# Changing a minibinder against a Micromonospora VOC domain-containing protein

The target, a VOC domain-containing protein from Micromonospora (possibly one domain of it): MTISNAVTWFEIGTERPDEAQRFYGDLFGWRFTEEGTGETSYRTTEGAGAGIGGAIRGTAGTGPNYAIFYVQVTDVAETCRRAEAAGGKVVVPVKTNPNGLTLAHLLDPAGNHVGVFAPPPAGA

The starting minibinder, 85 residues long: GLSLAELFALLFKGNPIVILSGAFGLYYELNKLKKRGDSIEDLKKYFEEFKEDFREKFKDIDDKEFIEEAFDMFEDVFERVIKNR

Computed backbone of the complex, before any changes:
Amino acid sequence: MTISNAVTWFEIGTERPDEAQRFYGDLFGWRFTEEGTGETSYRTTEGAGAGIGGAIRGTAGTGPNYAIFYVQVTDVAETCRRAEAAGGKVVVPVKTNPNGLTLAHLLDPAGNHVGVFAPPPAGA
Amino acid sequence: GLSLAELFALLFKGNPIVILSGAFGLYYELNKLKKRGDSIEDLKKYFEEFKEDFREKFKDIDDKEFIEEAFDMFEDVFERVIKNR
């Protein structure tokens, strides 16, 4: 099978992104970079540099806090169909951004929150 | 090409960040009501209230497409919940 069914990104969704950044920074030494613009709070990190990178997302209190990983797949819509057939649920519908990144959020059958994404097609 | 950090950051330019968390929160609450036995009409009432609360909470965002993008995603979430068994 393809190598792209790997966990390659993580995301911490929180209503208190400043506190989260301080917590993970103090506890694990993670360094963060503000990657968004305007009012959005998206702060990325390479972690300690030996594993995958990820981000803290400010949620502004619009949903529960979460800490999820993203599985990188080749076709998010197909993955979502297969997940539902296997007893999972799609909780954030497939969204393709103008930059070509596609993502969705799932629950596994026990209700664990997981992300899936596909980068823009090769050569895009 | 762009790194994952750049790709995910560009995805969220212009305040789409709260749209995804809102979609997750909406799904979670609608399913709680559905498991409780609430009718489709009660789910619709909650959904309309959720949209109005969302609009009010983010009324100061200077991006006319923001609400449209949010509500498009929230409609997809609502339809998925009422279609699921």

The site is mostly strands and loops. Binder helix 1 lies against the target's Trp9, Tyr42 and Phe117, and helix 2 runs from the target's Arg57 toward Val91. Helix 3 meets the loop around target Ala60, while helix 4 reaches target Pro93 and Glu84.

All structures and binding effects here are computed, not measured in a laboratory. Each variant is compared with the reference, the best design so far, initially the starting one. Changed residues belong to the binder, and the partners they contact belong to the target.

## Asparagine 15 to glutamine, leucine 20 to aspartate

Q: In helix 2, Asn15 grazes Thr40 and Leu20 rests on Val92 and Leu103. What do these changes do?

A: They are predicted to be neutral, and the reference stays. Asp20 keeps Val92 and forms a salt bridge with target Arg57, perhaps offsetting lost hydrophobic contact with Leu103. Gln15 only brushes the target.

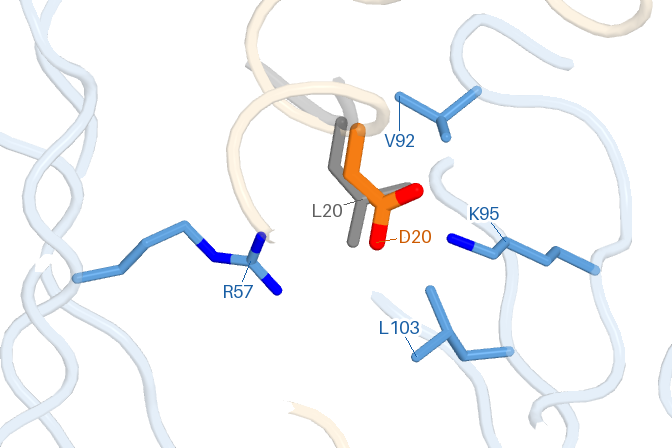
Leucine 20 to aspartate beside target Arg57, Val92 and Leu103, with the old side chain gray, the new one orange and target residues blue. Each close-up shows one of several predicted models, with close polar atoms joined by dashes; the text goes by what most predictions agree on, which may be fewer bonds.

## Glycine 25 to isoleucine, arginine 80 to histidine

Q: Gly25 in helix 2 skims the Thr62–Pro64 loop. Arg80 in helix 4 pairs with Glu84 and touches Val90. How does this variant fare?

A: Predicted binding is weaker, and the binder cannot be placed reliably. Isoleucine may crowd the loop, while the shorter, mostly uncharged histidine is a poor substitute in a salt bridge.

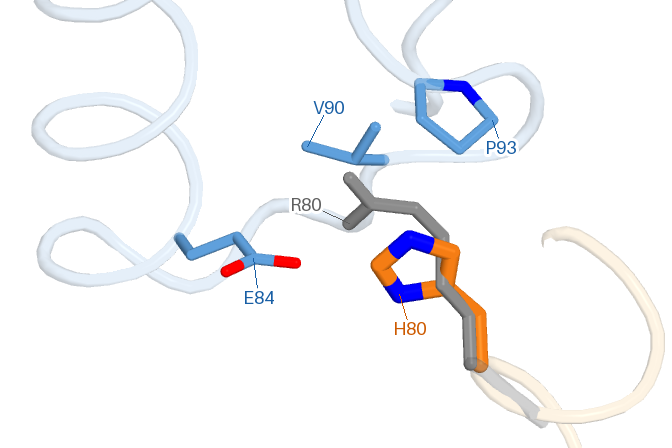
Arginine 80 to histidine, with target Glu84, Val90 and Pro93.

## Leucine 4 to lysine, phenylalanine 8 to aspartate, phenylalanine 58 to histidine

Q: Leu4 and Phe8 in helix 1 share Trp9 and Phe117, and Phe8 also meets Tyr42, Tyr70 and Leu101. Phe58 in helix 3 touches Ala60 and Thr62. What follows?

A: The effect is predicted to be neutral, so the reference holds. The binder shifts: Lys4 meets Glu46 and Ile52, His58 meets Thr40, and Asp8 hydrogen-bonds to Thr44 near the like-charged Glu35. The new arrangement may compensate for leaving the aromatic patch.

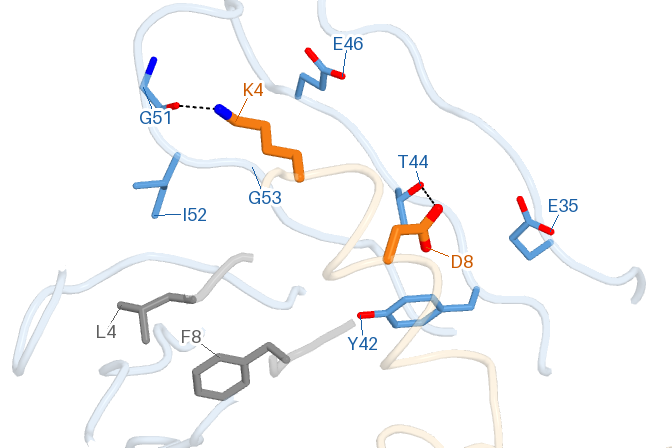
Phenylalanine 8 to aspartate and leucine 4 to lysine near target Glu35, Thr44 and Glu46, with the old binder superimposed on the new pose.

## Phenylalanine 24 to glutamate, tyrosine 27 to phenylalanine

Q: In helix 2, Phe24 contacts Pro64, Tyr66, Val91 and His113, and Tyr27 contacts Val91 and Leu107. What happens?

A: Predicted binding is about the same, and neither change is kept. Glu24 pairs with target Arg57 and hydrogen-bonds to His105, plausibly making up for the missing ring. Phe27 retains tyrosine's partners.

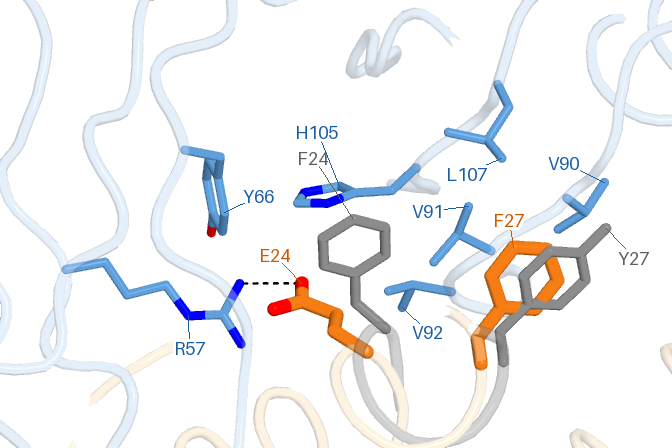
Phenylalanine 24 to glutamate and tyrosine 27 to phenylalanine, with target Arg57, Val91, His105 and Leu107.

## Phenylalanine 8 to leucine, leucine 11 to valine

Q: Phe8 occupies the aromatic patch around Trp9, and Leu11, a turn away, meets Asn97, Leu101 and Leu103. Do smaller side chains suit them?

A: The pair is predicted to destabilize the complex, and no dependable pose emerges. Shortening both may leave this hydrophobic surface underfilled.

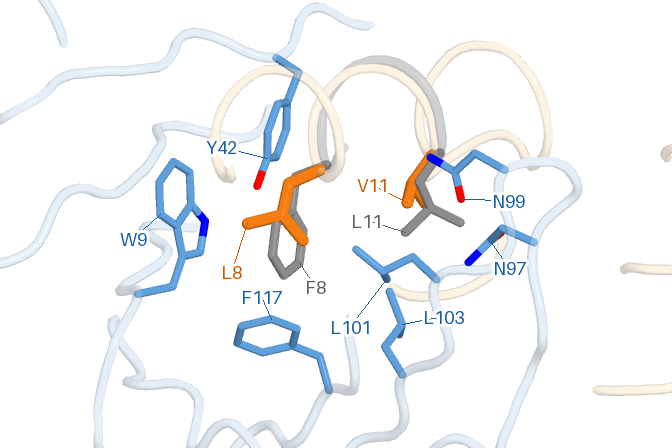
Phenylalanine 8 to leucine and leucine 11 to valine, with target Trp9, Tyr42, Leu101 and Leu103.

## Tyrosine 27 to lysine, lysine 57 to alanine

Q: Tyr27 covers Val91 and Leu107, while the binder's Lys57 in helix 3 hydrogen-bonds to the Ala60 backbone. What is the outcome?

A: The changes are predicted to be deleterious, leaving the binder's position uncertain. Alanine's side chain cannot make that hydrogen bond, and lysine probably suits the hydrophobic spot less than a ring does.

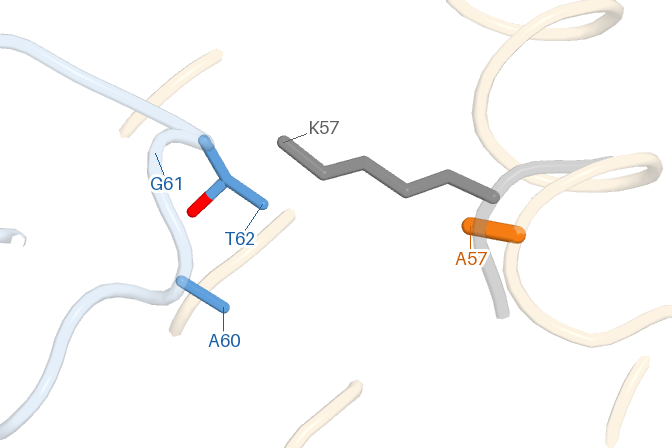
Lysine 57 to alanine near target Ala60 and Thr62, with the variant superimposed on the earlier pose.

## Isoleucine 17 to asparagine, lysine 57 to arginine

Q: Ile17 in helix 2 lies against Thr40, Tyr42 and target Arg57, and binder Lys57 reaches Ala60. How does predicted binding respond?

A: Predicted binding is much stronger, and this variant becomes the reference. Asn17 hydrogen-bonds to the backbone of Thr40 and Ser41, suggesting that its amide satisfies polar groups isoleucine cannot. The binder's new Arg57 keeps the Ala60 bond and adds a salt bridge to Glu39. Either change, or both, may be responsible.

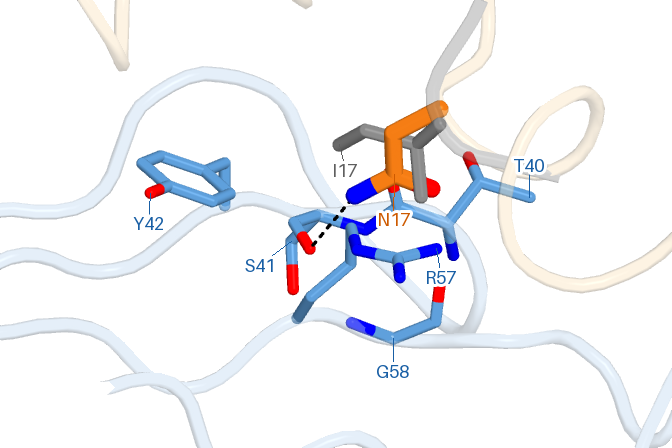
Isoleucine 17 to asparagine, with target Thr40, Ser41, Tyr42 and Arg57.

## Phenylalanine 8 to tyrosine, phenylalanine 58 to leucine

Q: Phe8 sits among Trp9, Tyr42, Tyr70, Leu101 and Phe117, and Phe58 lies on Ala60 and Thr62. What does this pair do?

A: It is predicted to destabilize the complex. Tyr8 hydrogen-bonds to Gln72 and takes over the partners of binder Leu4, leaving Tyr42, Tyr70 and Leu101. Leu58 only grazes Thr40. The added hydroxyl may draw helix 1 out of place.

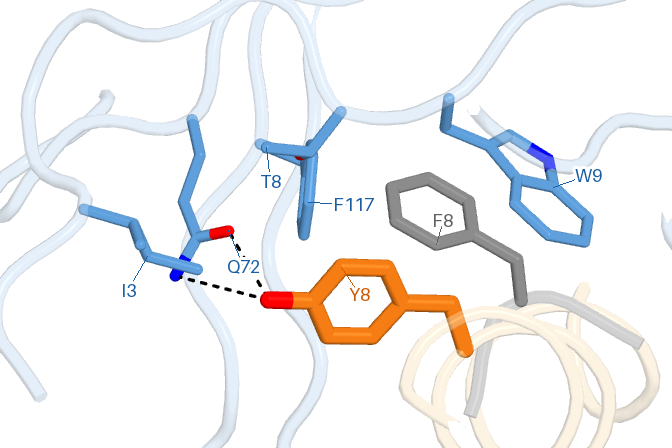
Phenylalanine 8 to tyrosine near target Trp9, Gln72 and Phe117, with the old binder superimposed on the new pose.

## Alanine 5 to asparagine, glutamate 69 to glutamine

Q: Ala5 in helix 1 touches Trp9 and Thr44, and Glu69 in helix 4 pairs with Lys95. Do amides suit these positions?

A: Predicted binding is weaker. Asn5 keeps alanine's partners, but Gln69 makes no lasting contact, so the lost salt bridge is a plausible cause.

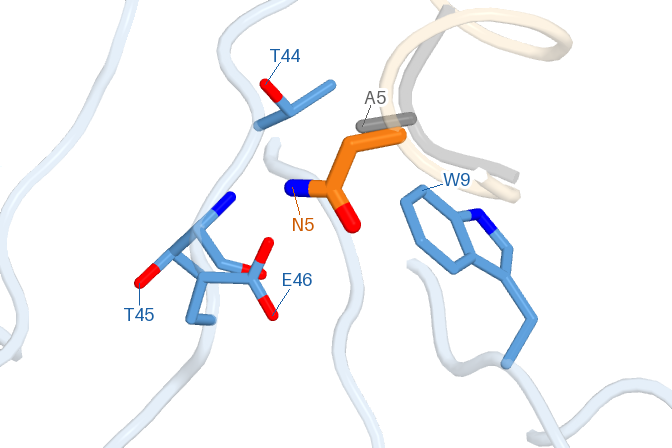
Alanine 5 to asparagine, with target Trp9 and Thr44.

## Leucine 10 to phenylalanine, phenylalanine 24 to tyrosine

Q: Leu10 in helix 1 touches Asn99, and Phe24 sits by Pro64 and Tyr66. Does a little more bulk matter?

A: It is predicted to be neutral, and the reference stands. Phe10 adds Pro98, while Tyr24 keeps the same neighbors. Both sites seem to have room to spare.

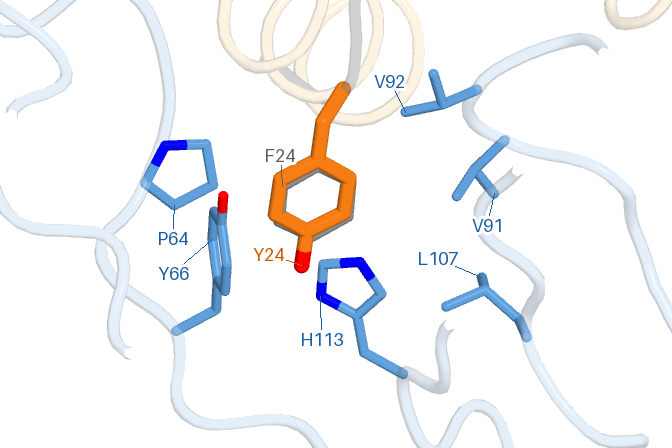
Phenylalanine 24 to tyrosine, with target Pro64, Tyr66, Val91 and His113.

## Phenylalanine 12 to glutamate, serine 21 to tyrosine

Q: Phe12 in helix 1 contacts Tyr42 and target Arg57. Ser21 in helix 2 touches Thr59 and hydrogen-bonds to Thr62. What results?

A: The variant is predicted to be strongly deleterious, with no trustworthy pose. Glutamate removes hydrophobic cover from Tyr42, and tyrosine may be too large for serine's place against the loop.

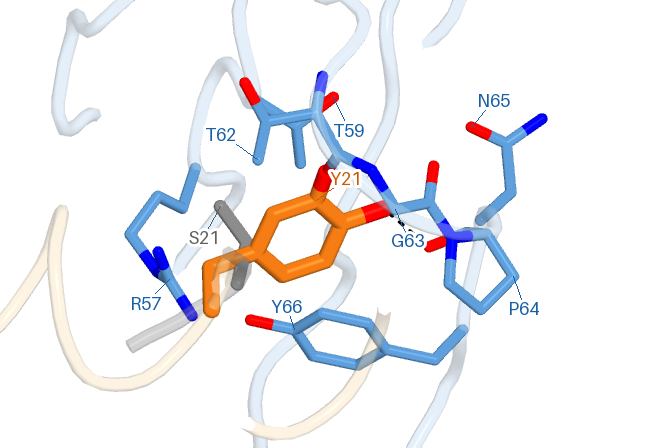
Serine 21 to tyrosine, with target Arg57, Thr59 and Thr62.

## Asparagine 17 to tryptophan, glycine 22 to histidine, phenylalanine 24 to threonine

Q: Along helix 2, Asn17 bonds to the Thr40–Ser41 backbone, the Gly22 backbone bonds to Thr62, and Phe24 meets Pro64 and Tyr66. How does the complex respond?

A: Predicted binding is far weaker. Trp17 contacts Glu11, Tyr42 and target Arg57 but drops the Thr40–Ser41 bonds. His22 touches Thr62 without a hydrogen bond, and Thr24 scarcely reaches the target. These losses probably add up.

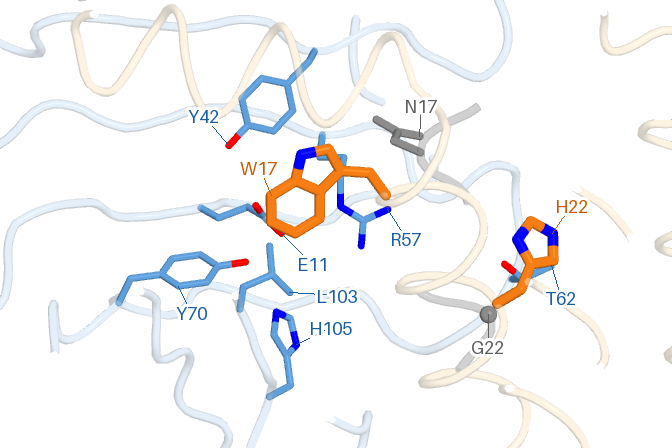
Asparagine 17 to tryptophan and glycine 22 to histidine, with target Glu11, Tyr42, Arg57 and Thr62.

## Leucine 20 to isoleucine, asparagine 31 to aspartate

Q: Leu20 rests on Val92 and Leu103, while Asn31, further along helix 2, has no lasting partner. What do the swaps bring?

A: They are predicted to stabilize the complex, and both enter the reference. Ile20 keeps leucine's partners and adds Lys95, perhaps because its branching fits better. Asp31 stays clear of the target, so any contribution is likely indirect.

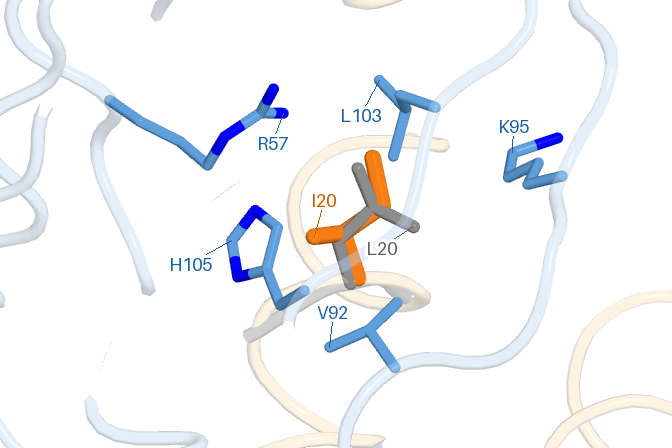
Leucine 20 to isoleucine, with target Val92, Lys95 and Leu103.

## Leucine 4 to isoleucine, phenylalanine 8 to methionine

Q: Leu4 and Phe8 together cover Trp9 and Phe117. How do other hydrophobic residues compare?

A: Predicted binding is essentially unchanged, so the reference remains. Both new residues keep their predecessors' partners. Long, flexible methionine apparently fills the patch without needing a ring.

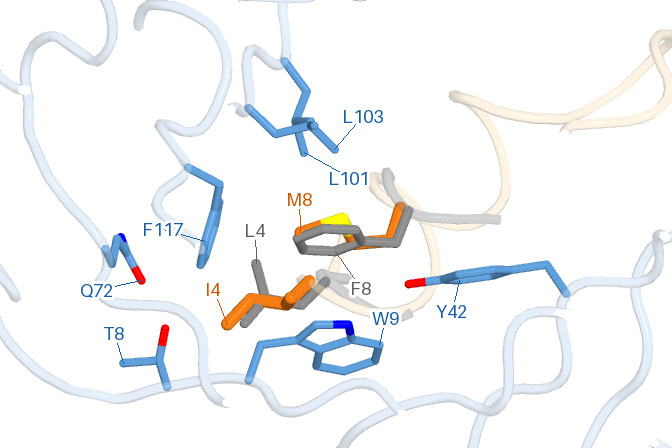
Phenylalanine 8 to methionine and leucine 4 to isoleucine, with target Trp9, Tyr42 and Phe117.

## Glycine 25 to leucine, methionine 73 to phenylalanine

Q: Gly25 skims the Thr62–Pro64 loop, and Met73 in helix 4 lies on Pro93 and Lys95. What does enlarging both do?

A: It is predicted to destabilize the complex greatly. Leu25 meets Gly63 and Pro64, and Phe73 adds Val92, but binder Ser21 loses its hydrogen bond to Thr62. As with isoleucine earlier, bulk at position 25 may push the helix off the loop, though neither is tested alone.

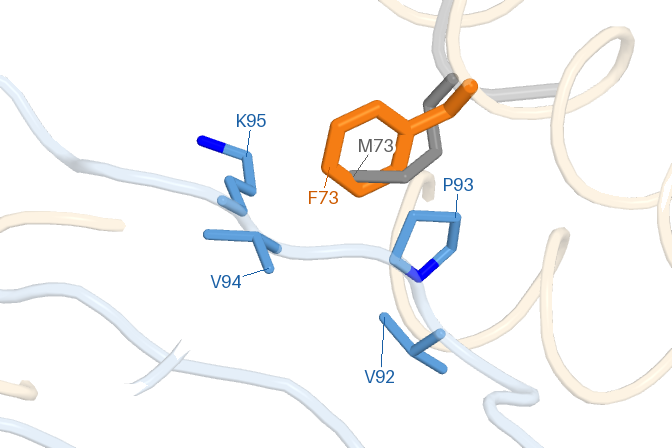
Methionine 73 to phenylalanine, with target Val92, Pro93 and Lys95.

## Proline 16 to aspartate, lysine 83 to arginine

Q: Pro16, early in helix 2, brushes Lys95, and Lys83 in helix 4 has no steady partner. What is the effect?

A: The changes are predicted to be beneficial and are carried forward. Asp16 forms a salt bridge with Lys95, and Arg83 forms one with Glu84. Complementary charge is the likely reason, though their shares cannot be separated.

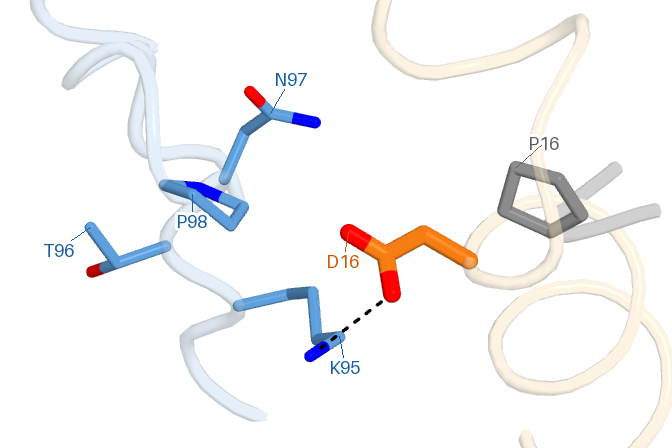
Proline 16 to aspartate, with target Lys95 and Asn97.

## Aspartate 16 to glutamate, arginine 80 to asparagine

Q: Asp16 both lies against Lys95 and pairs with its charge, while Arg80 engages Glu84 and Val90. How does this variant compare?

A: Predicted binding is weaker. Glu16 keeps the salt bridge but not the close packing, and Asn80 loses Glu84. Together with the histidine variant, this suggests that position 80 benefits from a long, positive side chain.

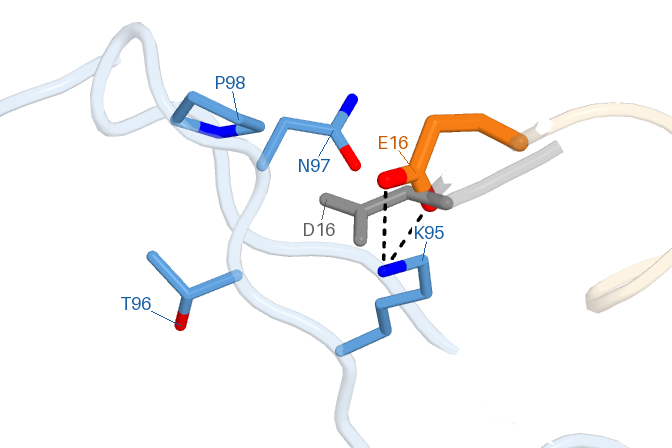
Aspartate 16 to glutamate, with target Lys95 and Asn97.

## Phenylalanine 12 to leucine, lysine 13 to glycine, asparagine 84 to serine

Q: In helix 1, Phe12 contacts Tyr42, Leu103 and target Arg57, and Lys13 pairs with Glu35. Binder Asn84, in the terminal loop, has no regular partner. What happens?

A: Predicted binding is stronger, making this the reference. Leu12 keeps Tyr42 and target Arg57, Gly13 gives up the salt bridge, and Ser84 just grazes Lys89. Binder Val18 and Phe58 now reach Glu39, hinting at a slight resettling, but the contacts do not clearly explain the gain.

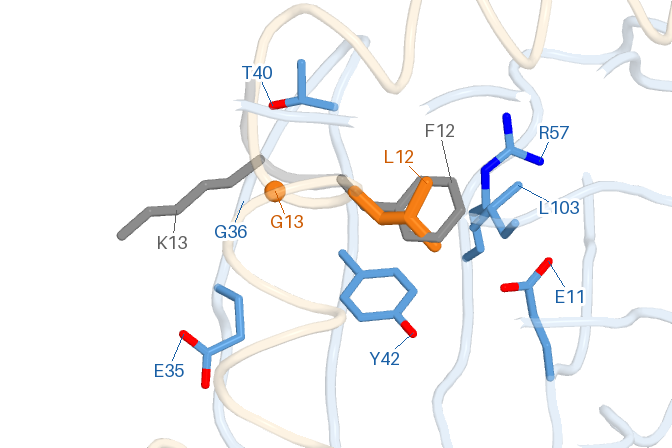
Phenylalanine 12 to leucine and lysine 13 to glycine, with target Glu35, Tyr42 and Arg57.

## The resulting design

This last reference is the best overall, with a confidently modelled interface and much stronger predicted binding than the start. It carries the binder's new Leu12, Gly13, Asp16, Asn17, Ile20, Asp31, Arg57, Arg83 and Ser84.

Its sequence: GLSLAELFALLLGGNDNVIISGAFGLYYELDKLKKRGDSIEDLKKYFEEFKEDFRERFKDIDDKEFIEEAFDMFEDVFERVIRSR

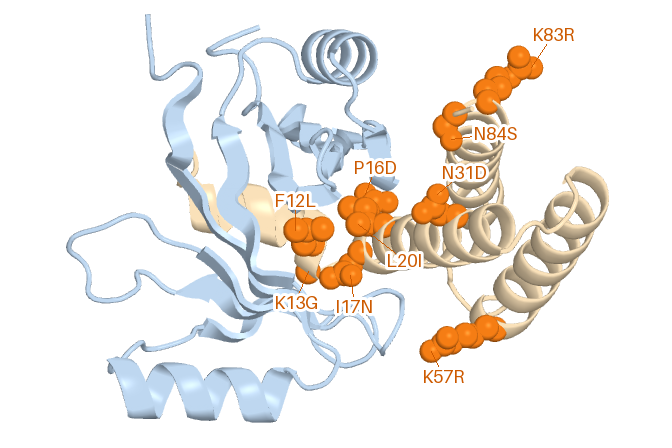
The final complex, with the target pale blue, the binder pale orange and side chains that differ from the start as orange spheres.

## What this target wants from a binder

The predictions favor a hydrophobic helix 1, with binder positions 4, 8, 11 and 12 covering the target's Trp9, Tyr42, Leu103 and Phe117. Phenylalanine and methionine both serve at position 8. In helix 2, they favor asparagine at 17 near target Thr40 and Arg57, and isoleucine at 20 against target Val92. A ring at 24 fits by target Tyr66, although glutamate finds other partners.

Around this core, they favor complementary charges: binder Asp16 and Glu69 for target Lys95, binder Arg57 for target Glu39, and binder Arg80 for target Glu84. The pairing of binder Arg83 with target Glu84 is less certain, since it is not seen in the final model.

The predictions disfavor bulk at binder positions 21, 22 and 25 beside the target's Thr62 loop, tryptophan at 17, glutamate at 12, shrinking 8 and 11 together, and removing the charge at 57, 69 or 80. Because every variant combines changes, each single-position preference remains an inference.